A tryptophan set in a helix marked one side of the site on this target, a bacterial PIN domain nuclease. Around it lay a largely hydrophobic helical surface, bordered by an acidic and polar loop and by a second loop rich in proline. The binder was an antibody Fv. All structures and binding outcomes here came from computation, and none was backed by experiment.

Target sequence: MKLLLDTHAALWWVSGDDRFGATAERLVLDADAQVLLSAVVMWEVTVKQALGKLTVPPNWSQTLLSGGAHELPITLRHAAKVGDLPEHHRDPFDRLLVAQALTEDATVLSRDPALQAYGAAVAW

Starting binder: VH: QVQLQESGPGLVKPSQTLSLTCSFSGFSLLIPFYAVGWIRQPSGKGLEWLAHINKDDNKYYNPSLKSRLTISKDTSKNQVSLKITSVTAADTAVYFCARITILDLSISSWGQGTLVTVSS VL: DIQMTQSTSSLSASVGDRVTITCRASQSIDHSLNWYQQKPGKAVKLLIYWDSDLHSGVPSRFSGSGSGTDYTLTISSLQQEDFATYFCQQGYKLPITFGQGTKLEIK

Predicted starting complex, target first:
């Protein structure tokens, strides 16, 4: 099962924040799970840090990758897929993340149920 | 929900080995970002980190106590154990099991603690 | 080893007061500073990690700030339940070290 972390899921997990719940933990521990860290998540973190909305240790992404998460780059196919999404949500980070999930046949690991409106599988 | 519970002898005689076990739930040491470890607090005193162990069986010890400490885990049972050899009255303290986050060494969850008294 | 110093061992304040608790490291720790609350008979709670990030479930009246060697915990409007001992802790390098604690007494 491919699991695509949203930004909050990635940061809560690597930071030991209790908002990363027991169900999400069980999903990422499944022997068949492949956990993906999207470049979209890095982009969102970088933007939010510049706006003063987020603070994280500088090596957070390297820690996730060293812990077994796999980097998912943004491709032309991912970017083009955004155009197929309905107009339910205007957040460009969420739209691109969902486009990647649909393209890669991945389930988004997210506490936000609104992502389901795009037809992506969402777990939490 | 994350829970950690300490189990220990309560009373230990000087020169013996103190053995502590932490049973935890709501998370797993199969996750590479967590460690489980031990912190103690002598009565009316500050907190002292003792040791922790992560998924890869990397073990970290307080250098001032390292020769007397052994930490181990049983991942399948969600248990972490600490042994302190050659105890003295100075080892009398409340002992806490704790979940430590590898990224920033913050201690995201603590057990309630167990008092261990070393008395002749 | 990095020594952590809380210069005030005890502090008295009234409900509604703004309270600051200070913590100093013996060397720069680059925001790797965590704050804990300990109440008698209760488990220790993480309040703030990475200098300023609130842990889940912590009231917004708690905040952290600082840089280099000097860090503060602020309670913007003290509540009755905030009577406790507060510890700082550096996570910059091993061994993990704590300040000696600041006991907050409410009048």

Binder residues carry H: for the heavy chain or L: for the light chain, and residues without a prefix belong to the target. Numbering runs sequentially along each chain and follows no antibody scheme. Each step mutated the incumbent, the best design up to that point, and was compared with it.

## Step 1: H:F33V

Carrying H:F33V, the binder formed a far weaker predicted interaction with the target than the incumbent did. In the starting design, H:F33 of CDR-H1 lay against the helical residues W13, V14, T63, L64 and G67. With valine there, the binder could not be placed reliably. Valine is hydrophobic but probably too short to span the surface that the ring had covered, and the mutation was dropped.

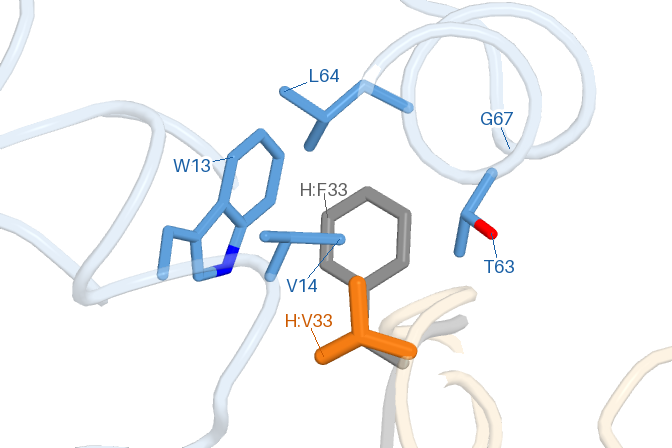
H:F33V with target W13, V14, T63, L64 and G67, showing the old side chain in gray, the new one in orange and the target residues in blue. Dashes in these pictures mark polar contacts in a single prediction; the description keeps to bonds found in a majority of the models.

## Step 2: H:F27N

It seemed that H:F27N left predicted affinity for the target far lower. H:F27, also in CDR-H1, had only grazed E25, yet the asparagine variant gave no trustworthy complex. So slight a contact did not explain the loss, though the ring may have supported the shape of its own loop. The incumbent stayed.

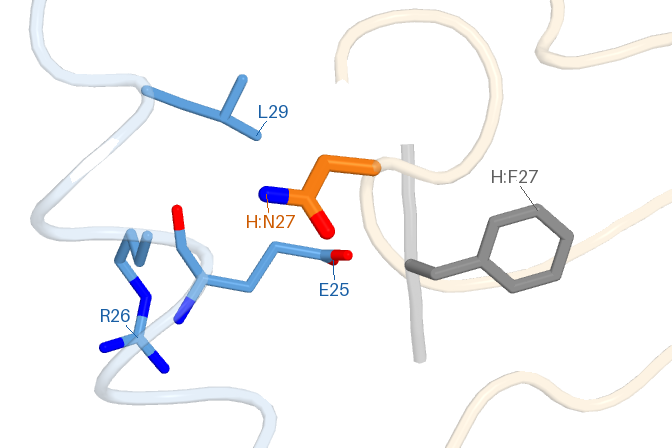
H:F27N, laid onto the incumbent's pose, near target E25, R26 and L29.

## Step 3: L:W50V

The L:W50V variant was modelled to engage the target far less strongly than the incumbent did. L:W50 of CDR-L2 had rested along the target loop at T55, V56, P57 and P58, whereas the variant had no dependable binding position. Broad aromatic faces stack well against proline rings, and valine presumably could not supply that surface. Tryptophan was retained.

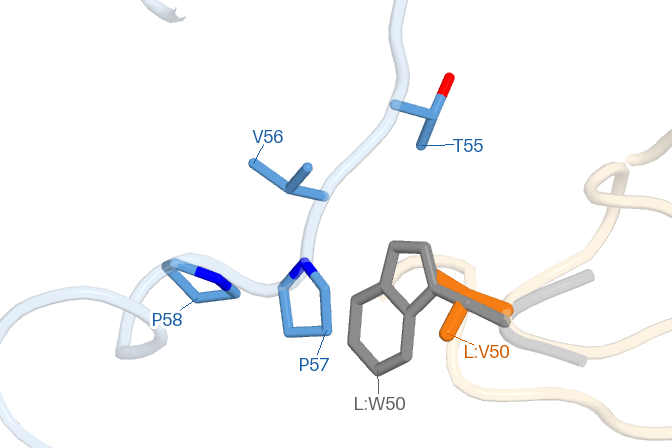
L:W50V beside target T55, V56, P57 and P58.

## Step 4: L:W50G

The binder with L:W50G was expected to bind the target far less avidly than the incumbent. Glycine removed the whole side chain that had covered T55 through P58, and the placement of the binder was again uncertain. Together with the valine result, this suggested that the position needed a large, flat group. The mutation was discarded.

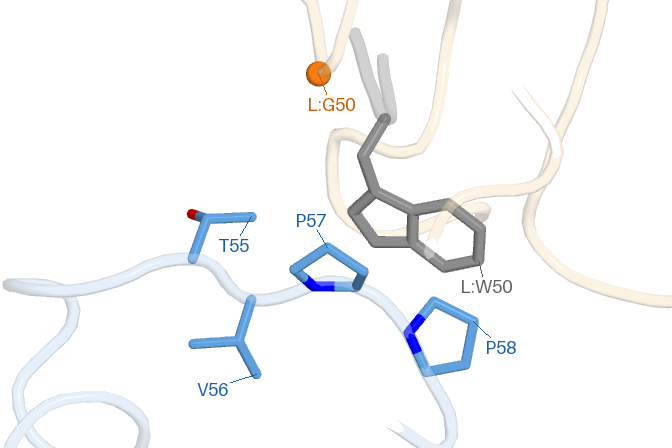
L:W50G beside the target loop from T55 to P58.

## Step 5: H:F33H

With H:F33H, the binder's computed interaction with the target was far weaker than the incumbent's. Histidine kept a ring at the position that had faced W13, V14, T63, L64 and G67, but no convincing complex emerged. Being smaller and more polar, it probably suited this nonpolar patch poorly. Neither valine's hydrophobicity nor histidine's ring had sufficed, and phenylalanine remained.

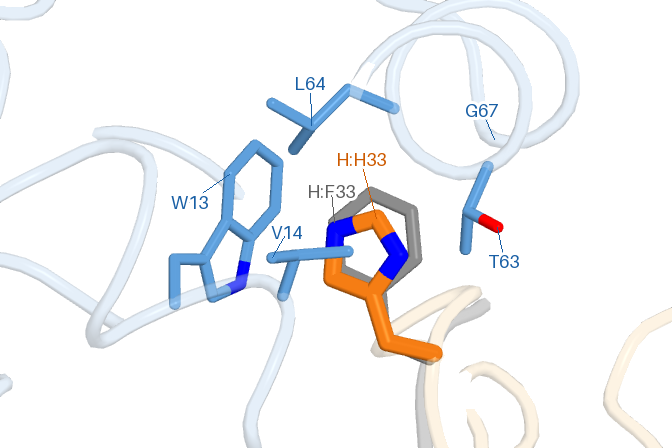
H:F33H among target W13, V14, T63, L64 and G67.

## Step 6: H:L103Y

H:L103Y appeared to leave modelled affinity far lower. H:L103 of CDR-H3 had nestled among V14, P57, N59, W60 and T63, where the helical surface met the proline-rich loop. The tyrosine variant could not be positioned with confidence. Its longer, rigid side chain and hydroxyl may have been too much for a recess that fitted leucine, which was kept.

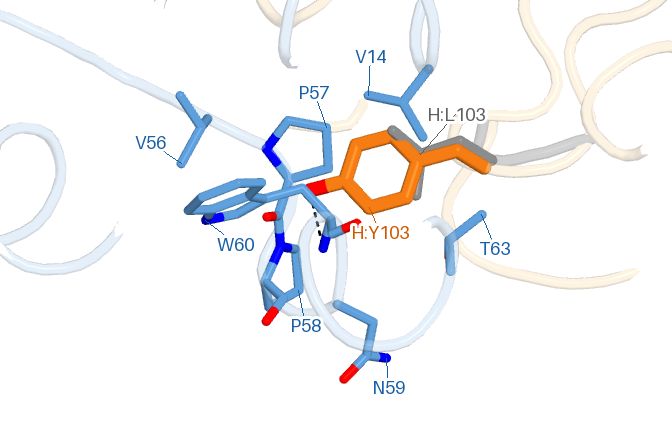
H:L103Y with target V14, the stretch from V56 to W60, and T63.

## Step 7: H:F27W

In the prediction, the H:F27W variant engaged the target far less strongly than the incumbent did. The original residue's faint contact with E25 again offered no explanation, and the variant yielded no reliable structure of the complex. Since both a small polar residue and a larger aromatic one had fared badly, phenylalanine may have been a close fit within the antibody itself. The starting design remained the incumbent.

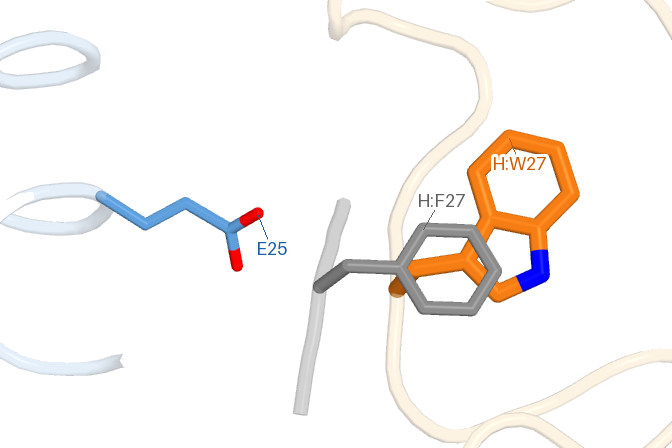
H:F27W near target E25.

## Step 8: H:I31N

The binder with H:I31N was predicted to bind more avidly than the incumbent. H:I31 of CDR-H1 had leaned on E25 and L29. Asparagine preserved the contact with L29 and formed a hydrogen bond to E25. An amide can donate to a carboxylate as a hydrocarbon cannot, which plausibly accounted for the gain. This variant became the incumbent.

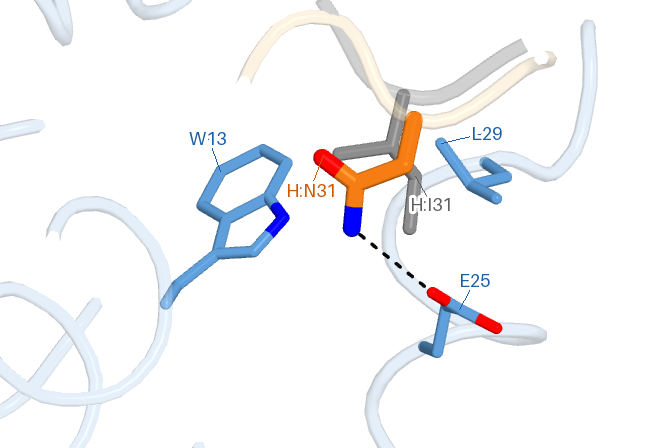
H:I31N with target W13, E25 and L29.

## Step 9: H:N31P

Carrying H:N31P, the binder made a weaker modelled interaction than the incumbent did. Proline still touched L29 but had no donor for E25. Hydrogen bonds appeared elsewhere, from H:T101 to the S15 backbone, from L:Y49 to D17 and from L:W50 to the V56 backbone. They apparently did not offset the lost bond to E25, or perhaps the constraint that proline put on the loop. H:N31 stayed.

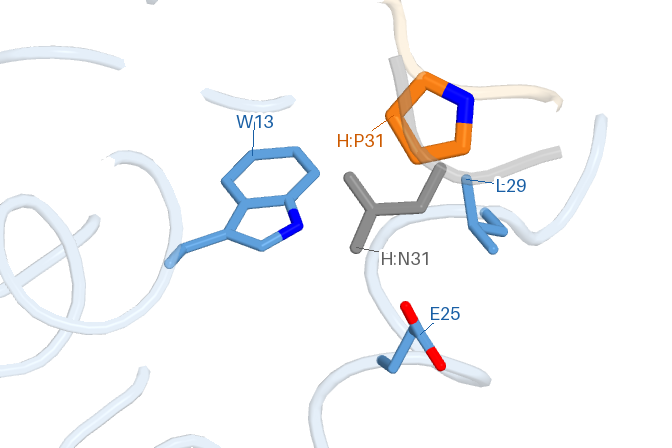
H:N31P with target W13, E25 and L29.

## Step 10: H:P32H

It seemed that H:P32H left computed affinity far lower. H:P32 had sat against G67, whose lack of a side chain allowed a close approach to the helix. The histidine variant had no credible bound arrangement. The larger residue may have crowded that spot, or losing proline may have loosened the loop next to H:F33. The mutation was not kept.

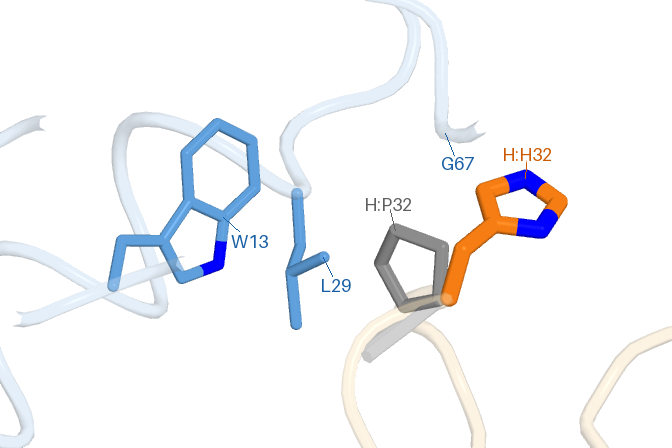
H:P32H, laid onto the incumbent's pose, with target W13, L29 and G67.

## Step 11: H:N31M + H:T101E

The H:N31M + H:T101E variant was predicted to engage the target far less strongly than the incumbent did. Beforehand, H:N31 had bonded to E25 and touched L29, while H:T101 of CDR-H3 had rested on S15. Afterwards, no contacts could be assigned with confidence. Methionine lacked the amide donor, and glutamate may have brought a negative charge too near D17 and D18. Either could have been responsible, and both were dropped.

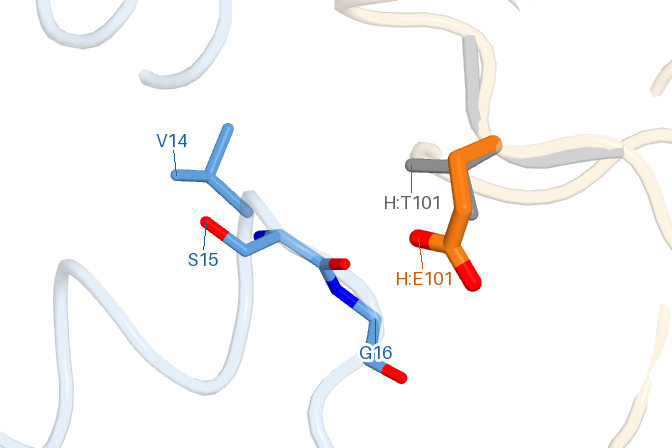
H:T101E, laid onto the incumbent's pose, with target V14, S15 and G16.

## Step 12: H:Y34L + H:D104L

The binder with H:Y34L + H:D104L was expected to bind more avidly than the incumbent. In CDR-H1, H:Y34 had lain against G16, whereas leucine only brushed G16 and E25. In CDR-H3, H:D104 had scarcely reached P57, whereas leucine settled against both S15 and P57. Elsewhere, L:Y49 gained a hydrogen bond to D17, while those from H:R99 to the G16 backbone and from L:D53 to T55 disappeared.

Replacing a charge with a nonpolar group beside P57 was a plausible source of the gain, but neither mutation was tried alone. Both passed into the new incumbent.

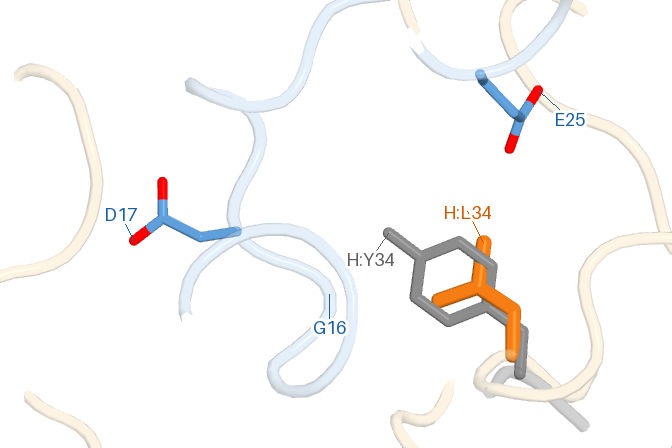
H:Y34L with target G16, D17 and E25.

## Step 13: H:L34I + H:L104I

Carrying H:L34I + H:L104I, the binder formed a predicted interaction that roughly matched the incumbent's. H:I34 skimmed G16 and no longer reached E25, and H:I104 kept P57 but lost S15, which H:L103 picked up. H:R99 regained its hydrogen bond to the G16 backbone and gave up its salt bridge with D18. These exchanges may have cancelled out, as was reasonable for side chains of like size and chemistry. The leucines stayed.

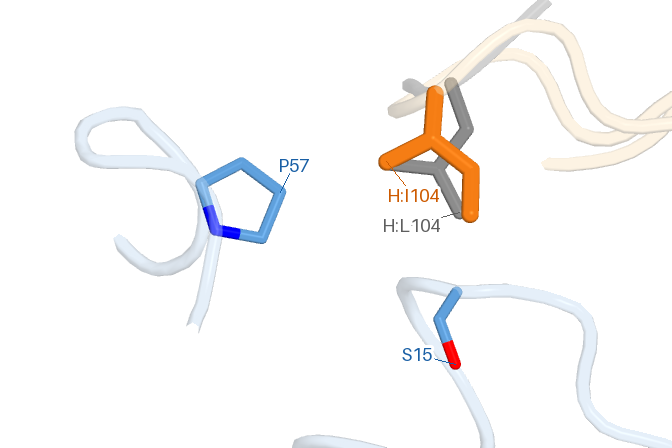
H:L104I beside target S15 and P57.

## Step 14: L:D53T

L:D53T appeared to leave predicted affinity higher. Aspartate and threonine alike made only glancing contact with T55 from this CDR-L2 position, so the direct contact did not explain the result. Elsewhere, H:R99 recovered its hydrogen bond to the G16 backbone, and the framework residue L:Y49 came to rest against S15 and D17. Removing a negative charge may have helped the binder settle onto the acidic loop. The mutation was carried forward.

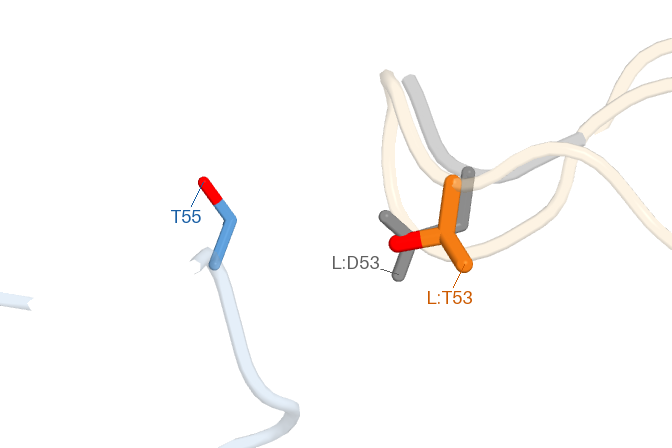
L:D53T beside target T55.

## The best design and what the target favored

The best design carried H:I31N + H:Y34L + H:D104L + L:D53T and was predicted to bind far more strongly than the start.

Final binder: VH: QVQLQESGPGLVKPSQTLSLTCSFSGFSLLNPFLAVGWIRQPSGKGLEWLAHINKDDNKYYNPSLKSRLTISKDTSKNQVSLKITSVTAADTAVYFCARITILLLSISSWGQGTLVTVSS VL: DIQMTQSTSSLSASVGDRVTITCRASQSIDHSLNWYQQKPGKAVKLLIYWDSTLHSGVPSRFSGSGSGTDYTLTISSLQQEDFATYFCQQGYKLPITFGQGTKLEIK

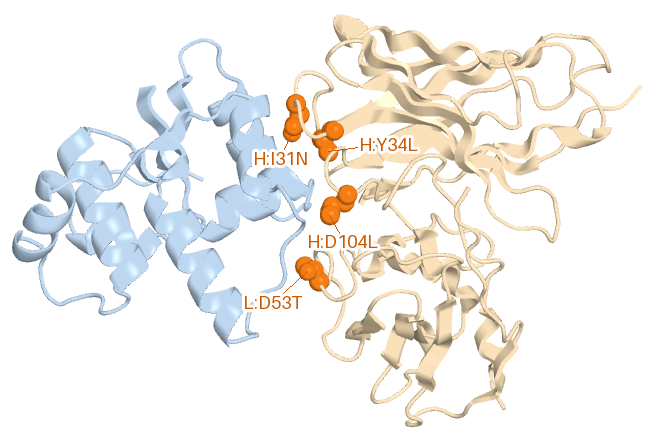
The whole final complex, with the target in pale blue, the binder in pale orange and the side chains that differ from the start as orange spheres.

The predictions favored a hydrophobic core of closely fitted side chains: phenylalanine at H:33 over the helical patch around W13, leucine at H:103 among V14, P57, W60 and T63, and tryptophan at L:50 along T55 to P58. They also favored keeping H:F27 and H:P32, possibly for the shape of CDR-H1.

Around that core, they preferred a hydrogen-bond donor at H:31 for E25 and neutral threonine over aspartate at L:53. Aliphatic residues at H:34 and H:104 did well as a pair, with leucines and isoleucines about equal. In the final model, polar partners met the target's acidic loop: H:R99 bonded to the G16 backbone and formed a salt bridge with D18, while L:Y49, L:H55 and the L:L54 backbone made hydrogen bonds to D17, D18 and R19, respectively. None of these partners was varied.

The changes to avoid, by these predictions, were smaller side chains at H:33 or L:50, tyrosine at H:103, asparagine or tryptophan at H:27, histidine at H:32, proline in place of asparagine at H:31, and methionine at H:31 combined with glutamate at H:101.